# Tuning a minibinder against a Symbiopectobacterium pathogenicity island protein

A lone aspartate marks one end of the site, where a loop joins a helix rich in leucine and cysteine to a β-strand. The target is a pathogenicity island protein from Symbiopectobacterium, possibly just one domain of it, and the binder has 71 residues.

Target: MSKILIAFENKIIPRRLFYMLDLLKSIPLIQDISMPNSKGEIAMKIADLPAKGYSCNLSWILAIYLVDSCDLSLETLCYVSCLLGGHHDIHDFSCYFSDEKSWLCCVYDKKISAEVMAREIEIHLALTRYFRYLILSKQHPCQVKEYEAI

Starting binder: GKKKIGIVIKVFPTKIEGDRIFLNIGIIVYEAENEKPVLWIFFRNNVKKEDYEKYKEYLKKTAEKIAKLLE

The two are predicted to dock like this:
Amino acid sequence: MSKILIAFENKIIPRRLFYMLDLLKSIPLIQDISMPNSKGEIAMKIADLPAKGYSCNLSWILAIYLVDSCDLSLETLCYVSCLLGGHHDIHDFSCYFSDEKSWLCCVYDKKISAEVMAREIEIHLALTRYFRYLILSKQHPCQVKEYEAI
Amino acid sequence: GKKKIGIVIKVFPTKIEGDRIFLNIGIIVYEAENEKPVLWIFFRNNVKKEDYEKYKEYLKKTAEKIAKLLE
């Protein structure tokens, strides 16, 4: 009785979090998947970028490292938002900020298959790389004009 | 202490089809004192033309709720 209870308490991973781990392991772009930490975060690498995952109600949330927080300002985010405002096909996203890092987050349906999730992660990754480029190159006026020419 | 939180809401009509307006919405939440961003959300929606102003007011109220959670 007590031996079973101790094992249960020490090795319980919520069923949905365990399913997320199995799903993530099946996706070739994802490497270095950790066990969940005390906050329920799963650390990983996606195409060599630091990333983390969370399980919420009906959704998986993946966060991919974007830039250091010091590289982002309110002005830069307003500019990027205006640039994105004209696009019909932009994926919904959020950006989580700390004093040190920012993370580009996308929401994935828990009913998603591994194959579909892998393709959605490629879009998420492309968005991350594009935003890094926009943010970091905004420091140069010529790069801003280059975007306007396209 | 309690920080002051600022909010920017940008609503971009992208197309009109029939009686509906398609929108891209950006919301930025920031620390007012240093203008440091704390949250950026970007998402799509569509609403009836007659509901457009009401929807913008809804977005404002929602962003104010988020700001209070961060104070």

Every structure here, and every gain, loss or tie, is a computed estimate rather than a measurement. Mutations are always in the binder, and each variant is built on and compared with the template, the best design so far.

## The face against the target's helix

Q: Is F12L with I28T predicted to be beneficial, detrimental or neutral?

A: Strongly detrimental. In the template, Phe12 on the first strand covers the target's Ser81, Cys82 and Gly85, while Ile28 on the second meets its Leu74, Leu77 and Cys78. The variant has no reliable pose. Both mutations remove nonpolar surface, which may loosen the fit.

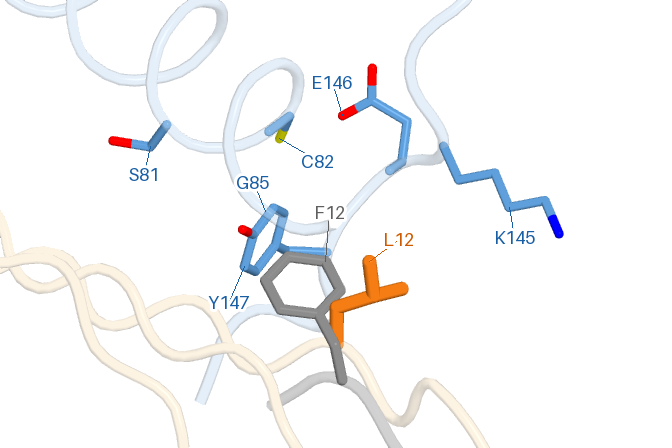
F12L near the target's Ser81, Cys82 and Gly85, with the old side chain gray, the new one orange and target residues blue. Only one of the repeated predictions is pictured each time, with dashes for its possible hydrogen bonds; the text counts only contacts that most of the models share.

Q: How would you characterise the modelled binding of I28L with K36F?

A: Severely impaired. Leucine keeps Ile28's size but branches differently, and phenylalanine replaces a lysine with no lasting target contact. The binder again finds no dependable placement. Shape at 28 may matter, though K36F could equally be responsible.

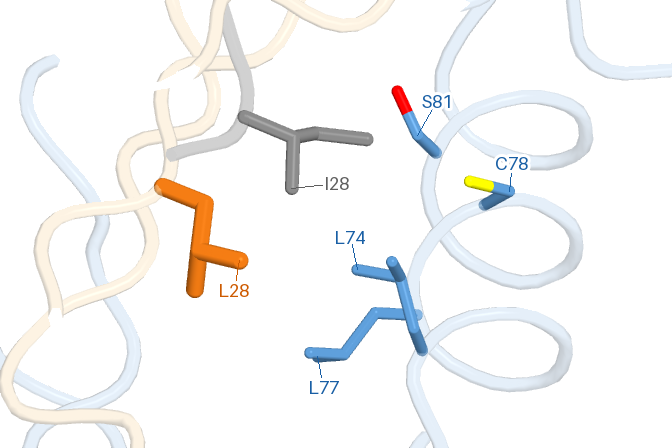
I28L beside the target's Leu74, Leu77, Cys78 and Ser81.

Q: Is the Y30R, L39F variant a stronger or weaker predicted binder than the template?

A: Much weaker. The template's Tyr30 rests on the target's Leu74, and its Leu39 only grazes Cys95 and Phe97 on the target's strand. No convincing complex emerges. A charge beside a leucine, or extra bulk at 39, could be the cause.

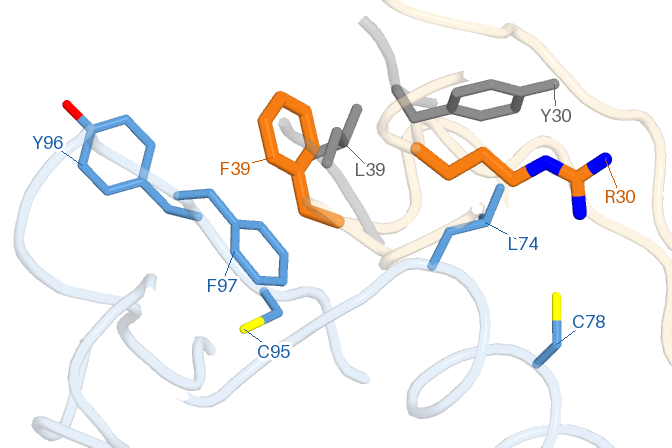
Y30R and L39F laid onto the template's pose, near the target's Leu74, Cys95 and Phe97.

Q: How does P37E with L39F stack up against the template in the prediction?

A: Far behind, with no trustworthy pose. Pro37, on the third strand, nestles against the target's Ser73, Leu77 and Phe97, a largely nonpolar spot that probably suits a carboxylate poorly. L39F is present again, so the blame cannot be assigned.

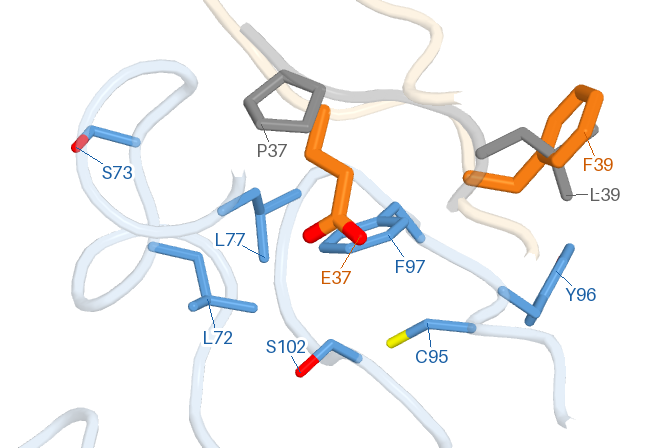
P37E and L39F laid onto the template's pose, near the target's Ser73, Leu77 and Phe97.

Q: Which label fits the predicted effect of G26S with E35L?

A: Beneficial. Gly26 has no steady target contact, whereas Ser26 hydrogen-bonds to the target's Ser81, plausibly satisfying a hydroxyl in greasy surroundings. Leu35 meets the target's Leu74, as the glutamate does. The binder's Ile9 and Lys56 also pick up the target's terminal Ile150. Neither mutation can claim sole credit, and both enter the template.

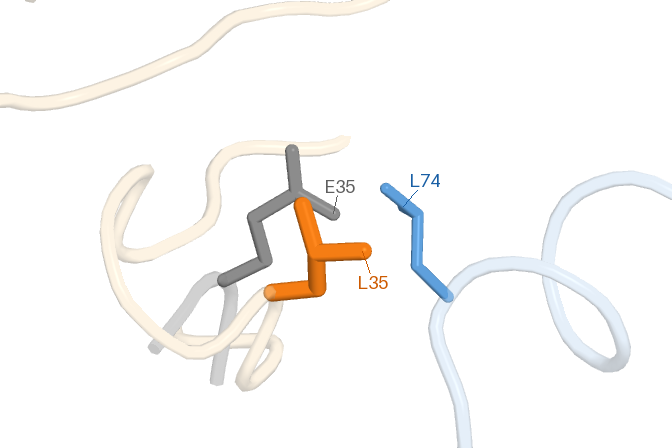
E35L beside the target's Leu74.

Q: What happens to computed binding with V8I and T62R?

A: It improves. Val8 sits against the target's Cys78, yet Ile8 only brushes that residue and Leu74. Position 62, on the binder's helix, has no steady contact before or after. The binder's Pro37 and Phe42 gain the target's Leu74 and Gly85 respectively, while Phe12 loses the target's Ser81. These small shifts offer no clear explanation. Both mutations are carried forward.

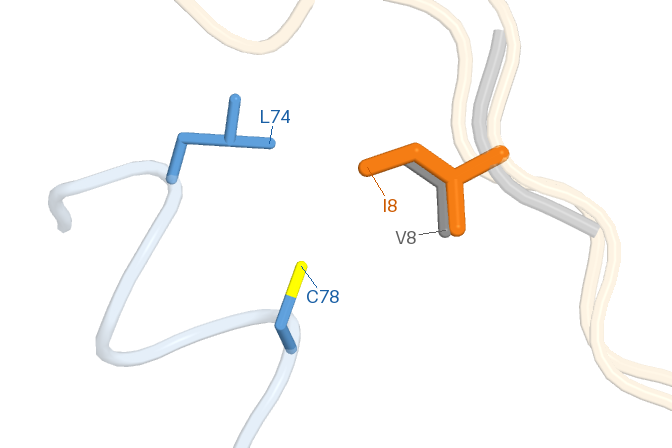
V8I near the target's Leu74 and Cys78.

## The target's loop, tail and strand

Q: Does F12M with R44K make a stronger or weaker predicted binder?

A: Weaker. Lys44 reproduces the arginine's hydrogen bonds to the target's Ile90 and Asp92, and its salt bridge to that aspartate. Phe12 reaches the target's Cys82, Gly85, Lys145 and Tyr147, but Met12 keeps only Gly85, and the binder's Ile9 lets go of the target's Ile150. The missing ring is the likelier cause.

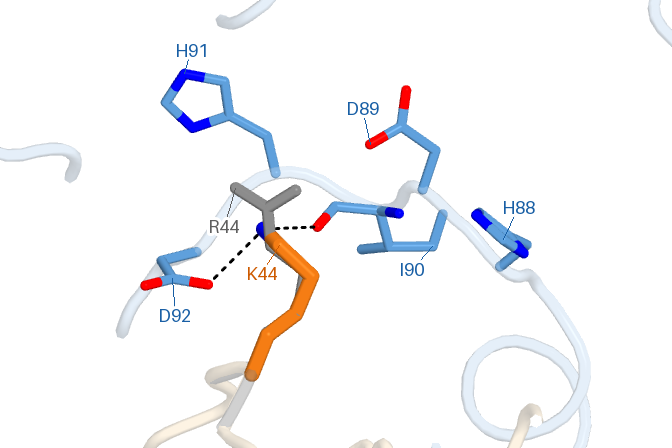
R44K beside the target's Ile90 and Asp92.

Q: Where does F12N with V38F stand against the template in the model?

A: Behind it. Asn12 also retains only the target's Gly85, and contacts with the target's tail are lost as the pose shifts. Phe38 preserves valine's backbone hydrogen bond to the target's Phe97. This again suggests that a broad ring suits position 12.

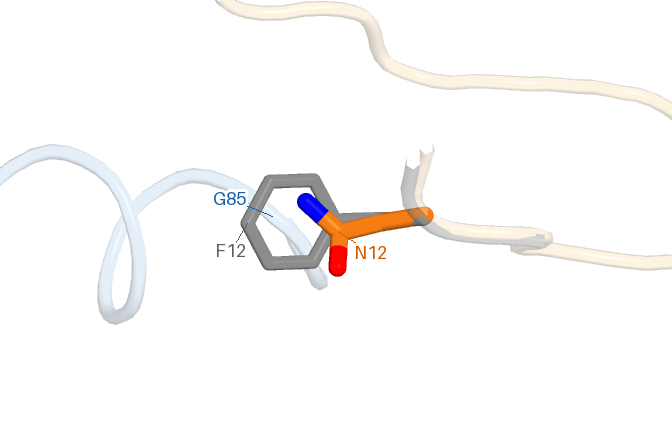
F12N by the target's Gly85, with the old binder laid onto the new pose.

Q: Is K36R with L39R expected to be beneficial, detrimental or neutral?

A: Strongly detrimental. In this template, Lys36 forms a salt bridge with the target's Asp99, and Leu39 lightly touches its Cys95 and Phe97. Arginine could in principle keep the bridge, yet no credible pose appears. The contacts do not say why.

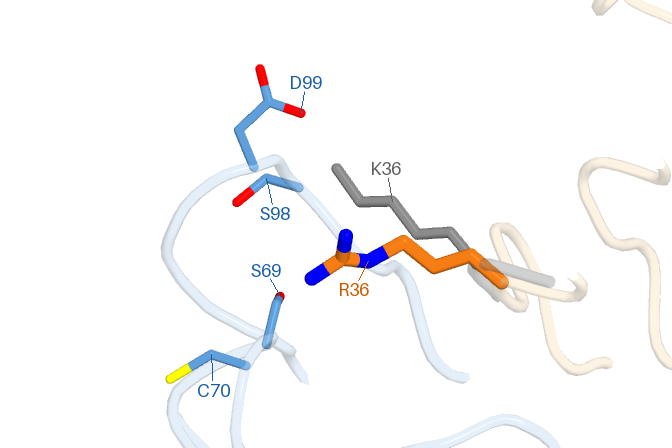
K36R laid onto the template's pose, near the target's Ser98 and Asp99.

Q: What is the modelled binding outcome of L39E with L59A?

A: Impaired binding. Glu39 skims the target's strand much as leucine does. On the binder's helix, however, Ala59 loses leucine's contact with the target's Ile150, and the backbone hydrogen bonds from the first strand to the target's Glu148 and Ile150 disappear. Releasing the tail may account for the drop.

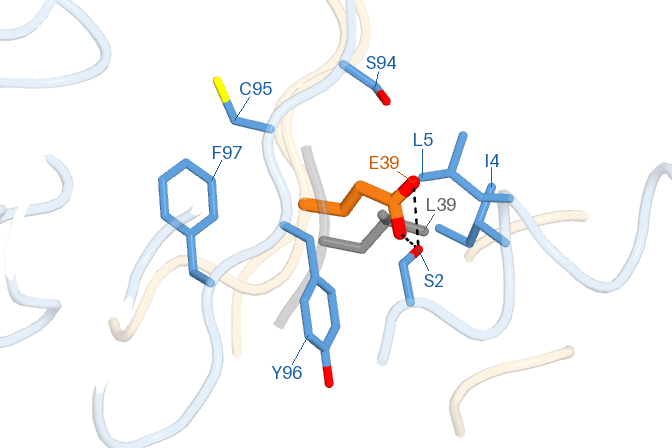
L39E near the target's Cys95, Tyr96 and Phe97.

Q: Is the N24Q, Y30L variant predicted to bind more strongly or more weakly?

A: More weakly. Asn24, on the second strand, hydrogen-bonds to the backbone of the target's Gly85 and His87. Gln24 keeps those bonds and adds one to the target's Ile90, but no longer lies against Gly85. Leu30, like tyrosine, meets the target's Leu74. The extra bond perhaps fails to repay a looser fit at either position.

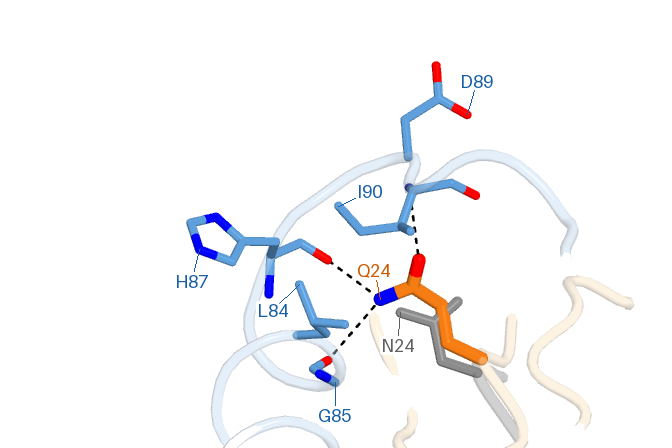
N24Q among the target's Gly85, His87 and Ile90.

## The groove and its rims

Q: How does K10M with W40M compare with the template on predicted binding?

A: It comes out ahead. Trp40 fills the groove between the target's helix and strand, touching Leu77, Val80, Ser81, Leu84, Phe93, Cys95, Phe97 and Phe131. Met40 keeps the target's Leu77, Phe93 and Phe131, plus the backbone bond to Cys95. Met10 trades lysine's hydrogen bond to the target's Cys78, and its contacts with Cys82 and Tyr147, for nonpolar contact with Cys78.

Contacts alone do not explain the gain. A flexible side chain at 40 may seat more easily, or removing the charge at 10 may help. Both mutations join the template.

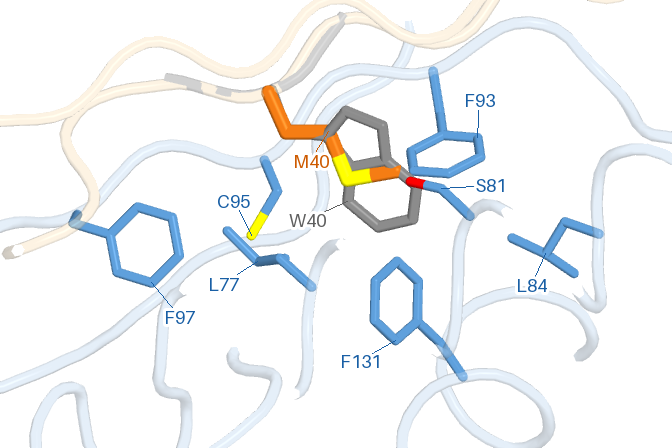
W40M among the target's Leu77, Phe93, Cys95 and Phe131.

Q: Which label does L35E with V38L earn in the prediction?

A: Neutral, so the template stays. Glu35 still meets the target's Leu74, and Leu38 keeps the backbone bond to its Phe97. Unless the mutations offset each other, this hints that Ser26 contributes more than Leu35 to their earlier joint gain.

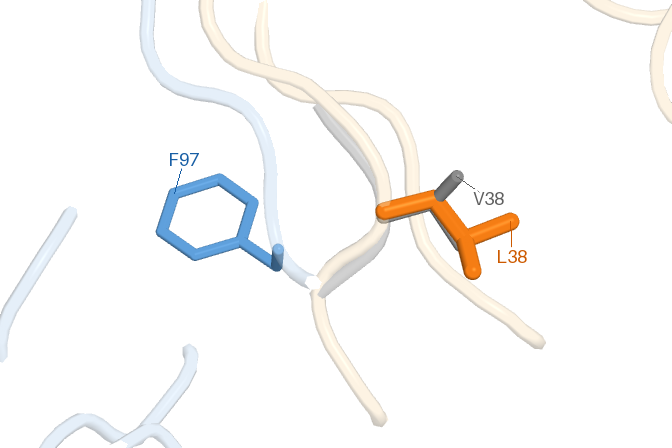
V38L beside the target's Phe97.

Q: How would you describe computed binding after T14N and R44L?

A: Essentially unchanged, and neither is kept. Leu44 gives up the salt bridge to the target's Asp92 and the bond to its Ile90, retaining the backbone bond to Asp92. Where Thr14 merely skirts the loop, Asn14 hydrogen-bonds to the target's His87 and His88. These bonds may compensate, or the salt bridge may be worth little.

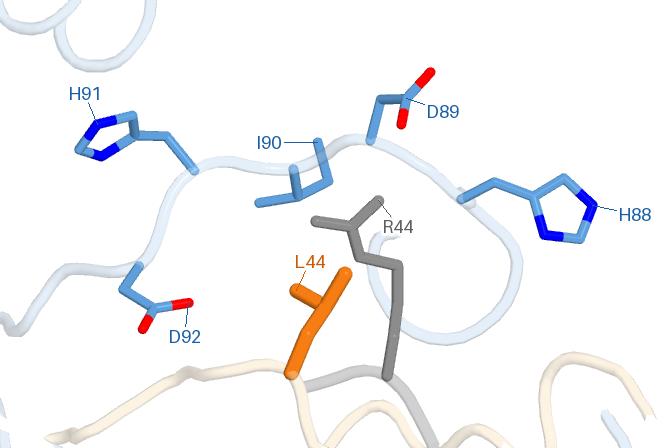
R44L near the target's Ile90 and Asp92.

Q: Is M10V with F43R a stronger or weaker binder in the model?

A: Weaker. Val10 leaves the target's Cys78 and touches its Tyr147 instead. Arg43 lies against the target's Asp92, as phenylalanine does, and adds hydrogen bonds to its Phe93 and Ser94. These apparently cannot offset the shorter reach at 10 or the lost ring at 43.

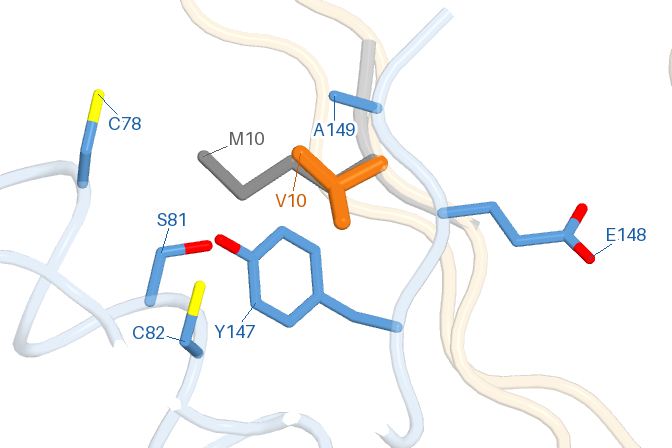
M10V near the target's Cys78 and Tyr147.

Q: How does N24H with P37W stack up on expected binding?

A: Far behind. His24 keeps the hydrogen bond to the target's Gly85 but loses the one to His87. Trp37 abandons proline's seat on the target's Ser73, Leu74, Leu77 and Phe97, touching Ser98 instead. It is probably too large for that corner, although both mutations may cost something.

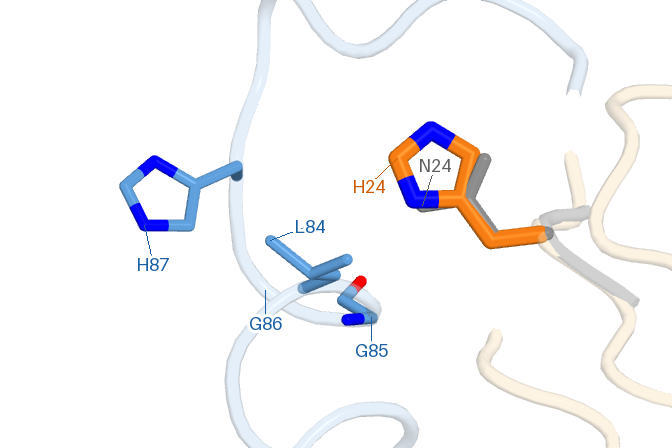
N24H beside the target's Gly85 and His87.

Q: Is M10V with F43A beneficial, detrimental or neutral in the prediction?

A: Detrimental. Val10 again swaps the target's Cys78 for Tyr147, and Ala43 scarcely reaches the target's Asp92. The repeat casts suspicion on valine, but both M10V variants also remove Phe43.

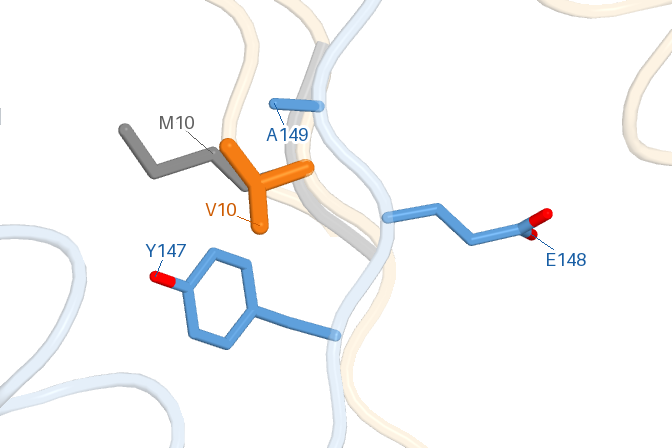
M10V near the target's Tyr147, with the old binder laid onto the new pose.

Q: What do I28S and M40L do to modelled binding?

A: They impair it. Leu40 keeps methionine's partners and adds side-chain contact with the target's Cys95 and Phe97. Ser28 only glances off the helix where isoleucine presses on the target's Leu77 and Cys78. Lost nonpolar cover at 28 is the more plausible cause.

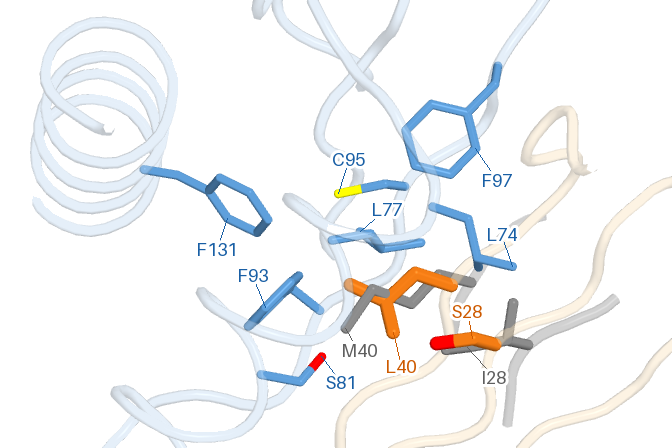
I28S and M40L near the target's Leu77, Phe93 and Phe97.

Q: Is V38I with L39R a stronger or weaker predicted binder than the template?

A: Neither; it is about on par, and the template stands. Ile38 lacks valine's backbone bond to the target's Phe97, while Arg39 keeps leucine's contact with the target's Tyr96 and adds its Phe8. Arginine is tolerated here, so its earlier poor showing probably depends on K36R or on the older template.

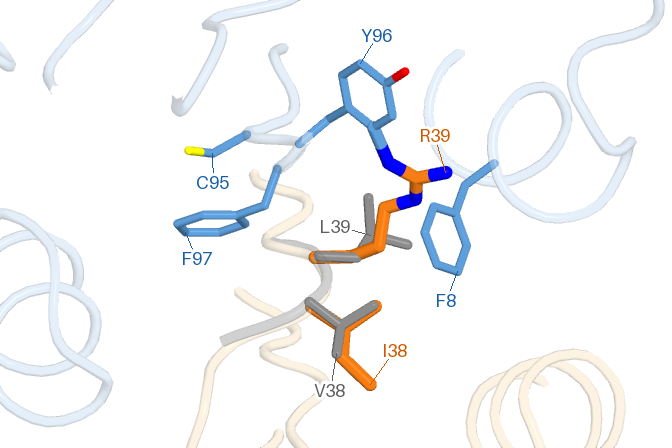
V38I and L39R near the target's Phe8, Tyr96 and Phe97.

## What this target wants

The best design carries V8I, K10M, G26S, E35L, W40M and T62R. It is predicted to bind far better than the start, with a confidently modelled interface.

Final binder: GKKKIGIIIMVFPTKIEGDRIFLNISIIVYEAENLKPVLMIFFRNNVKKEDYEKYKEYLKKRAEKIAKLLE

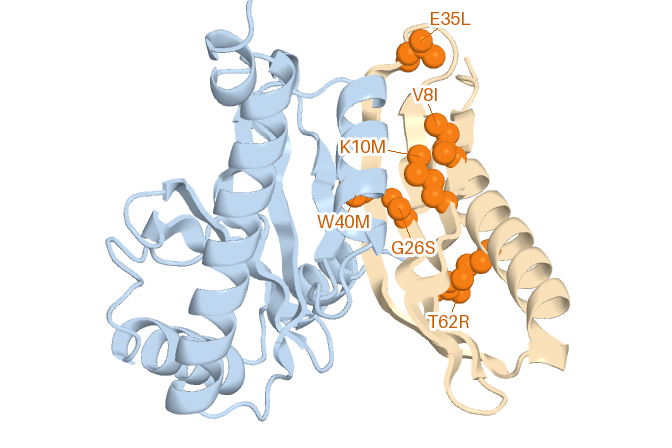
The whole final complex, with the target pale blue, the binder pale orange and side chains that differ from the start as orange spheres.

The predictions favor a binder strand that pairs with the target's strand through backbone bonds from positions 38, 40, 42 and 44. Nonpolar side chains fill the adjoining groove: compact Pro37, flexible Met40 and aromatic Phe42. Against the target's helix, the favored binder has Met10, rings at 12 and 30, and isoleucine at 28. Short polar groups supply hydrogen bonds, from Ser26 to the target's Ser81 and from Asn24 to the backbone of its loop. Positions 35 and 38 look more forgiving, and the salt bridge from 44 appears replaceable.

Since every mutation is tested in a pair, the cautions are inferences. The predictions argue against shrinking 12 or 28, putting charge or bulk at 37, enlarging 24, placing phenylalanine at 39, and shortening 10 while removing the ring at 43. They also warn against assuming that more contacts make a better design.